# A minibinder against an excisionase-family DNA-binding domain

The starting design is a minibinder of 92 residues that rests a β-sheet and the end of a helix against an arginine-rich surface. Its target is an excisionase-family DNA-binding domain from Actinomyces. All structures and binding outcomes described here are computed, not measured.

Target sequence: MGVGAVSASVQERELARLVRAVEALADRVERLEGLLVSGAVEAPRTLSVDEVVRLTGAPRRMVLAAIRTGALPAVEVGERTRLVRPQDLDMWLERLERRSVDAA

Starting design: SQEEEDERLARWAHNNMSAEDIVRLLKNDDARYLEGAERDLGLKPSDITDIDVGIDHKKNEIEFDIDYRKDGKKEAVEVTMSPDALRRFRAQ

Folding the sequences together gives this model.
């Protein structure tokens, strides 16, 4: 069986389609980021301890200590489940950033 | 996958290990203590007030964060184990 060479105009059209697809994807990602920033697409309303550690990179013991002291508000659900509101997490992180700057 | 099995192990430990199990774990030779914490805390199961178990996939460690009360004070200790060590501990 033979495979014919693809003409230059066909290759140009295929490249143009790929470029447009990449650009469209980039636009969709940018719009999604904008919706997340504006709050139009709701993030999860609560975060588990695992999710807090994953999102922040903070040591697990630091997160648990903050919950224990009340510096990071959390709601206990059931026996061993703690849920953190994203806004409380943001406030906690802001306080940590201010303390790091002030200690310098 | 091994990550999925290890995550299930950590979840099992979080949901199922009793204070008695934790006291035994704290004495196990495979348990690694952090930051100069004393290894022999002399805890009874009734001293334990909270148990949190998680996994750090990057370090491949199961992390035990244990709250306890001793001499009227609330304290905490973190201990880690490899997943394989925890499986051996569980099989005892």
């Amino acid at each position: 069986m033979g495979v014919g060479a693809v003409s230059a105009s066909v290759q140009e059209r295929e490249l143009a389609r790929l470029v447009r697809a990449v650009e469209a994807l980039a636009d969709r990602v940018e719009r999604l980021e904008g919706l997340l920033v504006s709050g139009a697409v709701e993030a999860p309303r609560t975060l588990s301890v695992d999710e807090v550690v994953r999102l922040t990179g903070a040591p697990r013991r630091m997160v648990l200590a903050a919950i224990r002291t009340g510096a990071l508000p959390a709601v206990e659900v059931g026996e061993r489940t703690r849920l953190v509101r994203p806004q409380d997490l943001d406030m906690w992180l802001e306080r940590l950033e201010r303390r790091s700057v002030d200690a310098a | 996958s091994q990550e999925e099995e290890d995550e299930r192990l950590a979840r099992w430990a979080h949901n199922n290990m009793s204070a008695e199990d934790i006291v035994r774990l704290l004495k196990n030779d495979d348990a690694r203590y952090l930051e100069g914490a004393e290894r022999d805390l002399g805890l009874k199961p009734s001293d334990i007030t909270d148990i949190d178990v998680g996994i750090d996939h990057k370090k491949n460690e199961i992390e035990f964060d244990i709250d306890y009360r001793k001499d009227g004070k609330k304290e905490a200790v973190e201990v880690t184990m490899s997943p394989d060590a925890l499986r051996r501990f569980r099989a005892q």

The binder's sheet presents a group of acidic side chains. Asp50, Asp52 and Asp67 form salt bridges with target Arg82, Arg60 and Arg68, respectively. Binder Asp52 and Asp65 lie against target Leu64, and binder Glu78 against target Arg61. Target Arg80 is held by the binder's His14, Met17 and Ile51.

Each candidate is made from the incumbent, the best design so far, and compared with it. Mutated residues always belong to the binder.

## The sheet opposite the target helix

The first candidate combines Val53→Glu, in the first strand, with Glu78→Asp, in the third. Val53 grazes target Arg60, while Glu78 rests on target Arg61. The pair is predicted to destabilize the complex greatly, and no reliable pose emerges. A shorter acid may reach Arg61 poorly, or the strand may miss its β-branched valine; the effects cannot be separated.

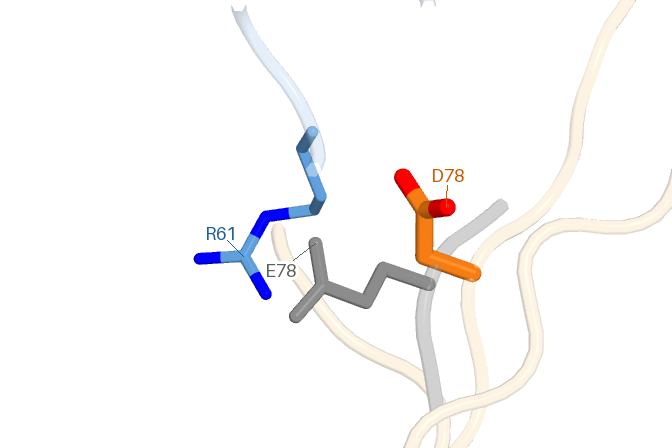
Glu78→Asp beside target Arg61, with the old side chain in gray, the new one in orange and the target in blue. The close-ups each come from a single predicted structure, whose polar contacts are dashed; the text counts only contacts that most of the models share.

Asp67→Lys reverses the charge of the second-strand residue that pairs with target Arg68. Strong destabilization is predicted. The binder has no dependable placement, plausibly because lysine brings a positive charge up against arginine.

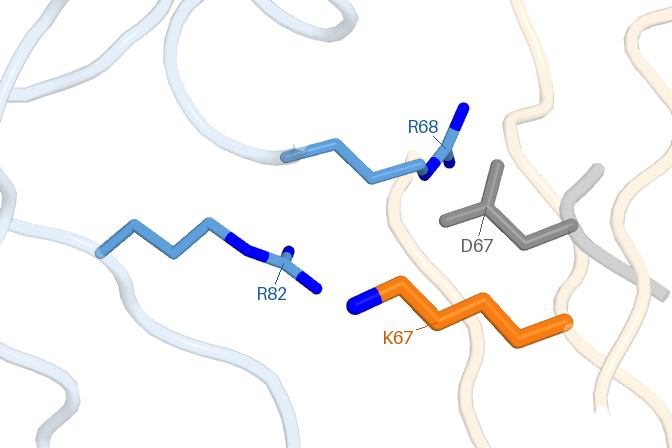
Asp67→Lys with target Arg68 and Arg82.

Asp65→Lys and Asp67→Asn together alter the residues that meet target Leu64 and Arg68. This candidate, too, is predicted to destabilize the complex severely, and its pose is uncertain. Removing two acids while adding a base probably suits this positive surface poorly, though neither mutation can be blamed alone.

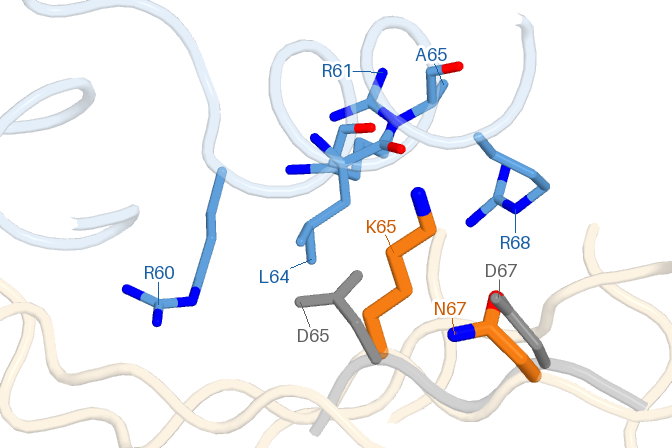
Asp65→Lys and Asp67→Asn, overlaid on the incumbent's pose, with target Arg60, Arg61, Leu64 and Arg68.

## Around target Arg80 and Leu64

Met17→Trp comes paired with Val53→Tyr. Met17, in the loop after the first helix, hydrogen bonds through its backbone to target Arg80, and Val53 lightly touches target Arg60. The prediction is a much less stable complex, with no clear binding geometry. Two bulky aromatic groups may be more than the binder's local packing can accommodate.

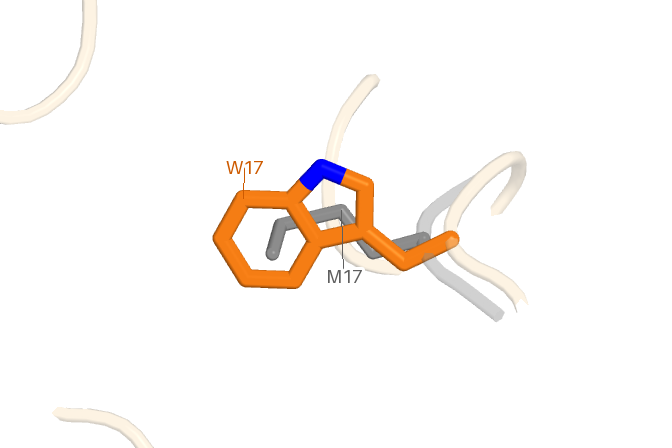
Met17→Trp in the double mutant, overlaid on the incumbent's pose, with no target residue near enough to draw.

His14→Tyr changes a first-helix residue that lies against target Arg80 and hydrogen bonds with it through both backbone and side chain. It is predicted to destabilize the complex sharply. No trustworthy pose results, but tyrosine is longer than histidine and is unlikely to reproduce the bond to the target's backbone.

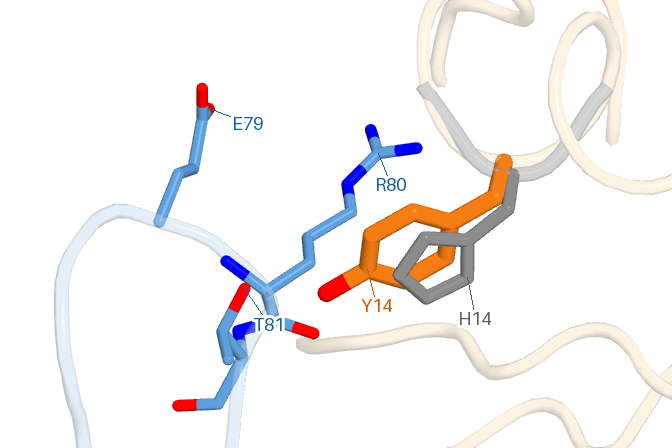
His14→Tyr, overlaid on the incumbent's pose, with target Glu79, Arg80 and Thr81.

Asp65→Tyr puts an aromatic ring where the second strand meets target Leu64. The mutation is predicted to destabilize the complex and leaves the pose unresolved. Although a ring can pack well against leucine, this one may be too large for the site.

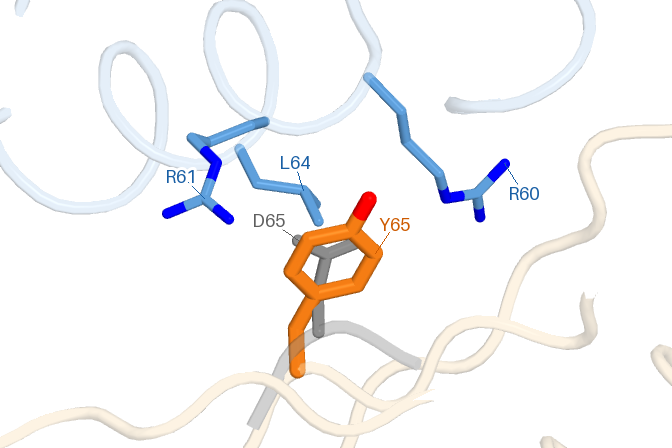
Asp65→Tyr with target Arg60, Arg61 and Leu64.

Met17→Trp is next made alone, at the loop residue whose backbone bonds to target Arg80. Destabilization is predicted, again without a reliable pose. Tryptophan may disturb the loop, and the heavier penalty of the earlier pair suggests that Val53→Tyr does harm of its own.

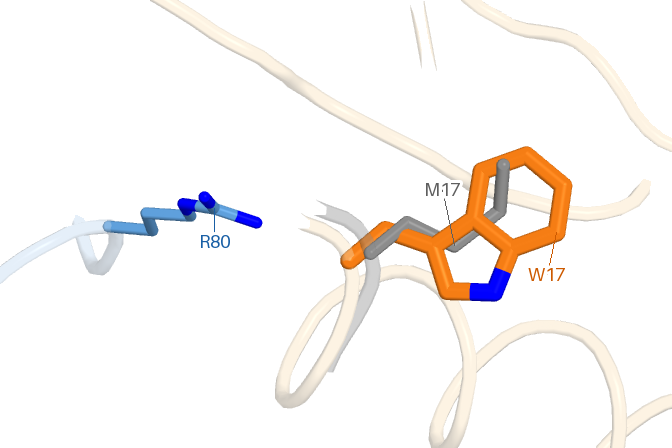
Met17→Trp, overlaid on the incumbent's pose, with target Arg80.

His14→Met exchanges the ring that contacts and hydrogen bonds to target Arg80 for a flexible, nonpolar chain. The complex is predicted to be greatly destabilized, and the binder cannot be placed with confidence. Together with the tyrosine result, this suggests that the site depends on histidine's compact shape and polar ring nitrogens.

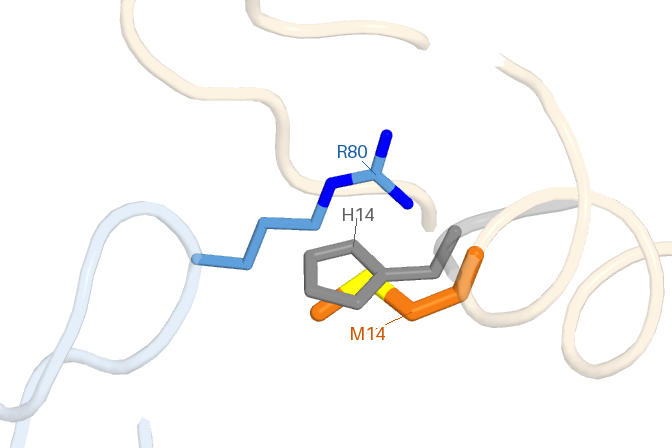
His14→Met with target Arg80.

Asp65→Asn turns the acid lying against target Leu64 into an amide of nearly the same shape. This is predicted to stabilize the complex greatly, and the candidate becomes the incumbent. Asn65 keeps the Leu64 contact and also meets target Arg61. A neutral amide probably costs less to shield from water beside a leucine than a carboxylate does, and it avoids the bulk of tyrosine.

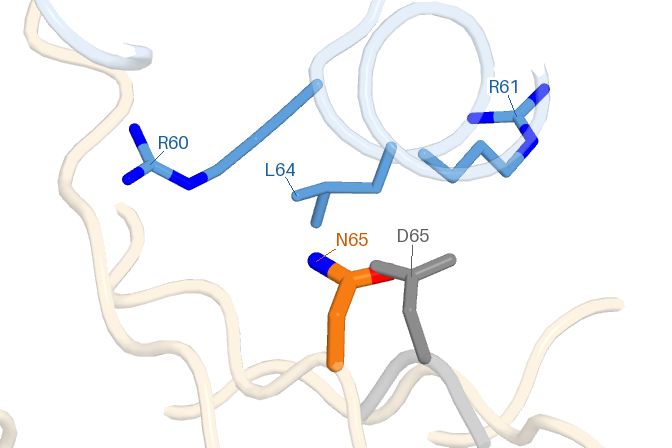
Asp65→Asn with target Arg60, Arg61 and Leu64.

With Asn65 carried forward, Met17→Gln places a polar chain of similar length on the backbone that bonds to target Arg80. The change is predicted to destabilize the complex. That bond survives, so the contacts do not explain the loss. Since tryptophan is also disfavored, methionine may support the loop through its fit within the binder.

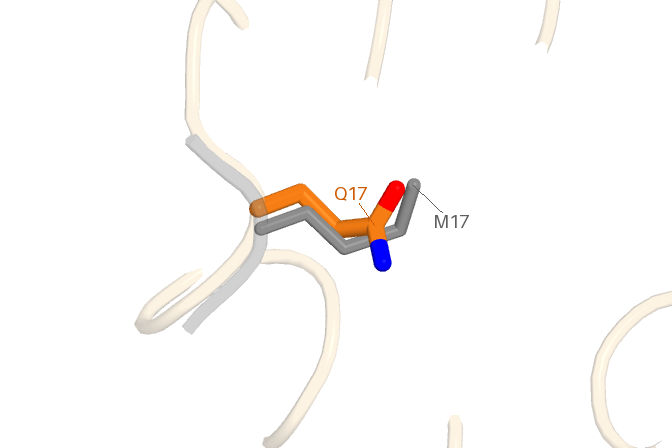
Met17→Gln, with no target residue near enough to draw.

## The sheet and the tip of the first helix

Asp52→Trp replaces the first-strand acid that bridges to target Arg60 and touches target Leu64. A large destabilization is predicted. The new contacts are nonetheless extensive: Trp52 lies against target Val49, Leu64, Arg80, Thr81 and Arg82, while target Arg60 finds the backbone of binder Ile55 and a salt bridge with binder Glu63. These apparently fail to make up for a small, well-placed acid, so a broader footprint need not be a better one.

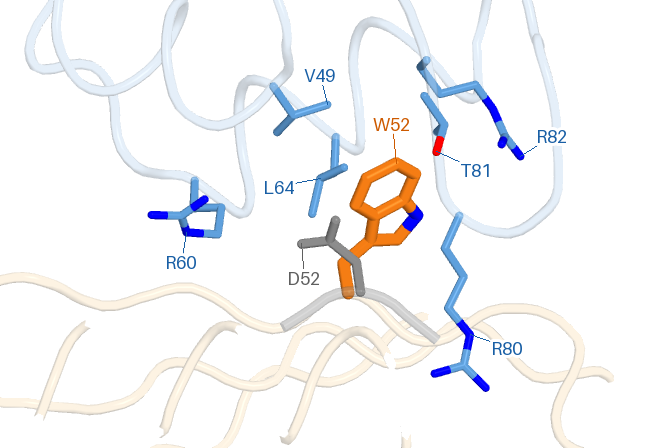
Asp52→Trp among target Val49, Arg60, Leu64, Arg80, Thr81 and Arg82.

Asn16→Asp and Asn65→Ala change a first-helix residue that skims target Arg80 and the sheet residue resting on target Arg61 and Leu64. Together they are predicted to destabilize the complex strongly, and no credible pose remains. Alanine may be too short to keep the packing, or aspartate may be unfavorable at the helix's C-terminal end; either or both could be responsible.

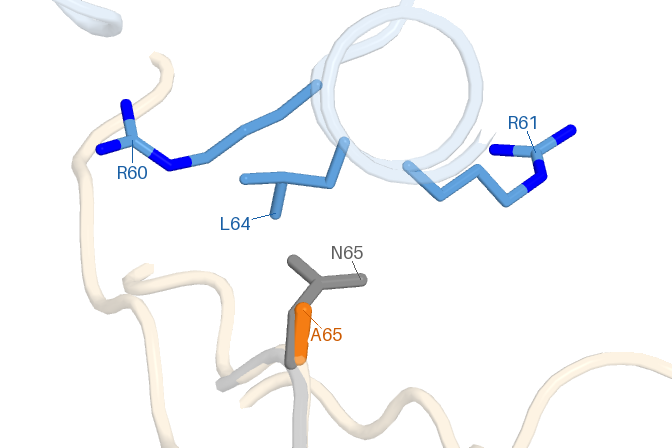
Asn65→Ala, overlaid on the incumbent's pose, with target Arg60, Arg61 and Leu64.

Gly54→Ser adds a side chain where the first strand just brushes the target's Asp50 and Arg60. It is predicted to destabilize the complex greatly. Ser54 contacts and hydrogen bonds to Arg60, but target Arg61 loses its packing with binder Asn65 and Glu78, along with a salt bridge that Glu78 makes in the incumbent. Glycine probably permits a close approach that even serine disturbs.

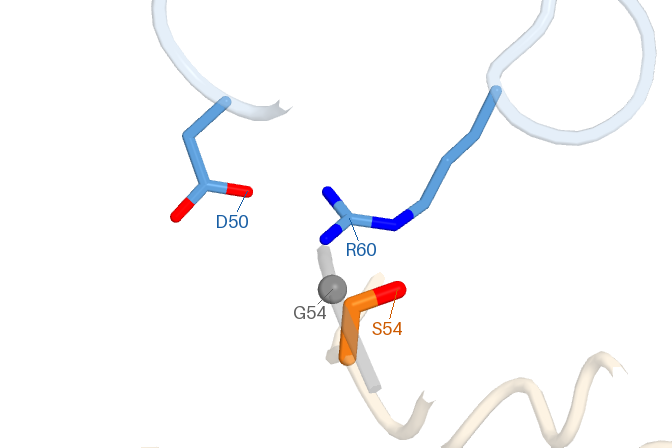
Gly54→Ser with the target's Asp50 and Arg60.

Asp67→Ser substitutes a small neutral residue for the salt-bridge partner of target Arg68. Predicted stability is essentially unchanged, and the incumbent keeps Asp67. Serine makes only glancing contact with Arg68, so the bridge seems to contribute little net stability here. The earlier lysine penalty therefore more likely reflects added positive charge or length than the missing acid.

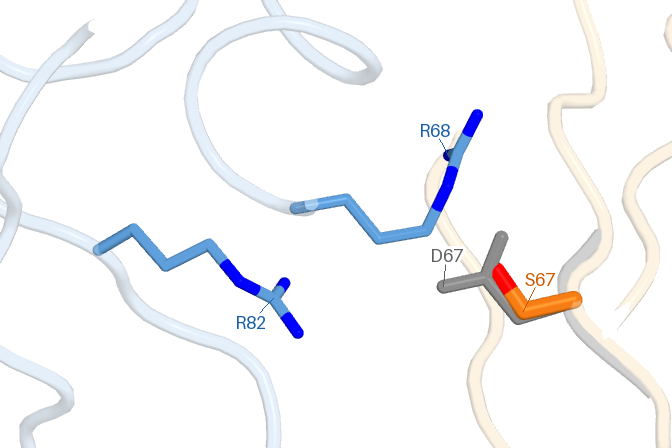
Asp67→Ser with target Arg68 and Arg82.

Asn16→Ala trims a helix residue at the fringe of target Arg80. The complex is predicted to be destabilized. Alanine keeps the same marginal contact, so the interface offers no explanation; asparagine may better suit the turn out of the helix.

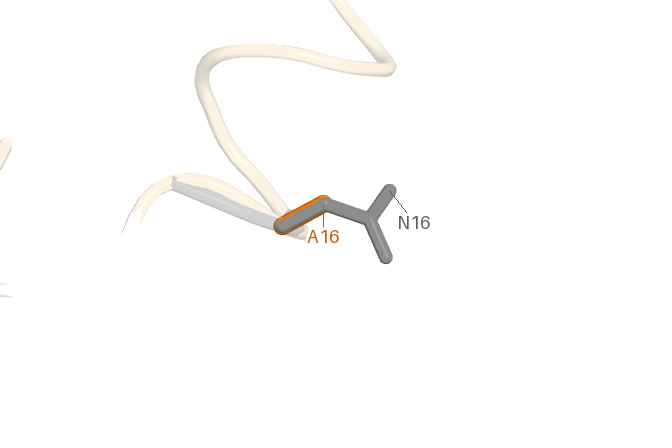
Asn16→Ala, with the incumbent overlaid on the candidate's pose and no target residue near enough to draw.

Asn15→Leu and Val53→Ile add hydrophobic bulk at positions that only graze target Arg80 and Arg60, respectively. The combination is predicted to destabilize the complex severely. Both contacts remain faint, leaving the cause and each mutation's share unclear. Every candidate that alters Val53 fares badly, but each also carries another mutation.

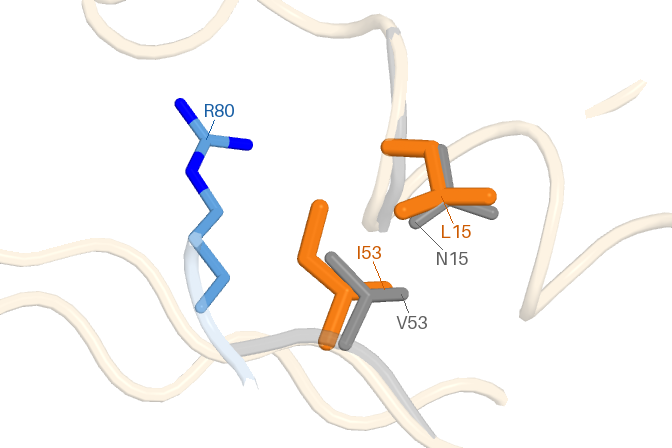
Asn15→Leu and Val53→Ile with target Arg80.

## The target's hairpin and Arg68

Ala19→Lys changes a second-helix residue with no lasting target contact, while Asp50→Phe replaces the first-strand acid paired with target Arg82. The two are predicted to stabilize the complex, and both pass into the new incumbent.

Lys19 forms a salt bridge with target Glu79, and Phe50 lies across target Glu76, Glu79, Arg80, Thr81 and Arg82, where two strands meet in a hairpin. Binder Ile51 gains a hydrogen bond from its backbone to that of Glu79, binder Asp67 bridges to Arg82, and binder Ala76 meets target Arg68. Binder Asn65 loses touch with target Arg61. The ring probably covers the aliphatic parts of the charged side chains while Asp67 takes over the pairing with Arg82, but neither mutation is tested alone, so the credit goes to the pair.

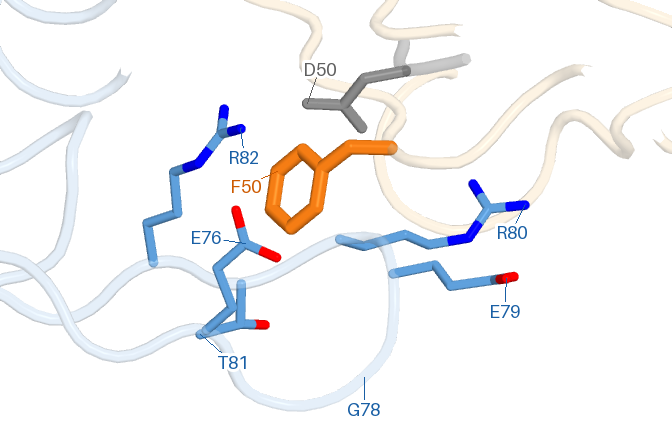
Asp50→Phe with target Glu76, Gly78, Glu79, Arg80, Thr81 and Arg82.

Ala76→Leu enlarges the third-strand residue that now rests against target Arg68. It is predicted to destabilize the complex, so alanine stays. Leucine keeps the Arg68 contact, but binder Glu78 no longer packs against target Arg61. The extra bulk may shift the way the sheet sits on the helix.

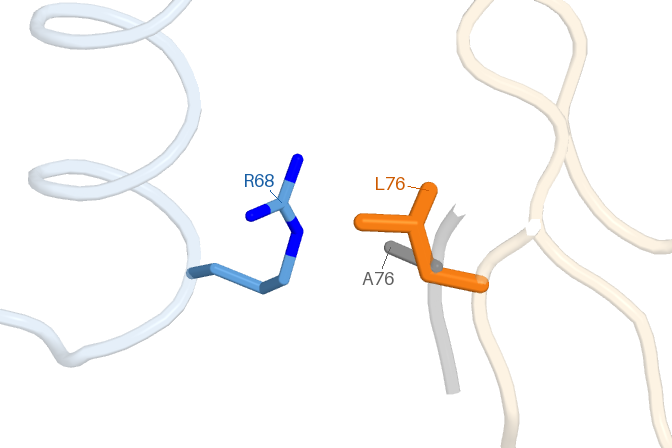
Ala76→Leu with target Arg68.

## The whole interface

The best design carries Ala19→Lys, Asp50→Phe and Asp65→Asn. It is predicted to form a far more stable complex than the starting design, and its interface is modelled with confidence.

Final design: SQEEEDERLARWAHNNMSKEDIVRLLKNDDARYLEGAERDLGLKPSDITFIDVGIDHKKNEIEFNIDYRKDGKKEAVEVTMSPDALRRFRAQ

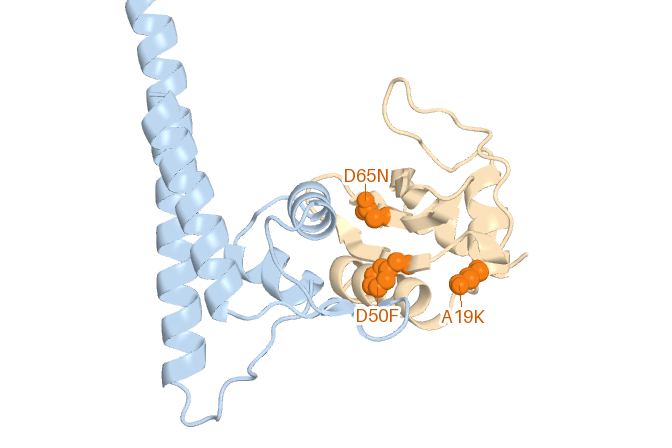
The final complex, with the target in pale blue, the binder in pale orange and the side chains that differ from the start as orange spheres.

At the target's hairpin, the predictions favor holding Arg80 with binder His14, Met17 and Ile51. Replacing the histidine or the methionine lowers predicted stability in every case tried. They also favor an aromatic ring at binder position 50 together with a lysine at 19 that reaches target Glu79.

Along the target's helix, the predictions favor binder Asp52 opposite Arg60, binder Glu78 opposite Arg61, and a compact neutral amide at binder position 65 against Leu64. Near target Arg68, binder position 67 accepts aspartate or serine. An arginine-rich surface thus appears to need acids only at selected places.

The changes to avoid, on these predictions, are positive charge at binder position 67, large rings at 17, 52 or 65, and added bulk at Gly54 or Ala76. Even lightly engaged binder residues such as Asn16 are best kept, since faint contact with the target does not mean that a position is free to change.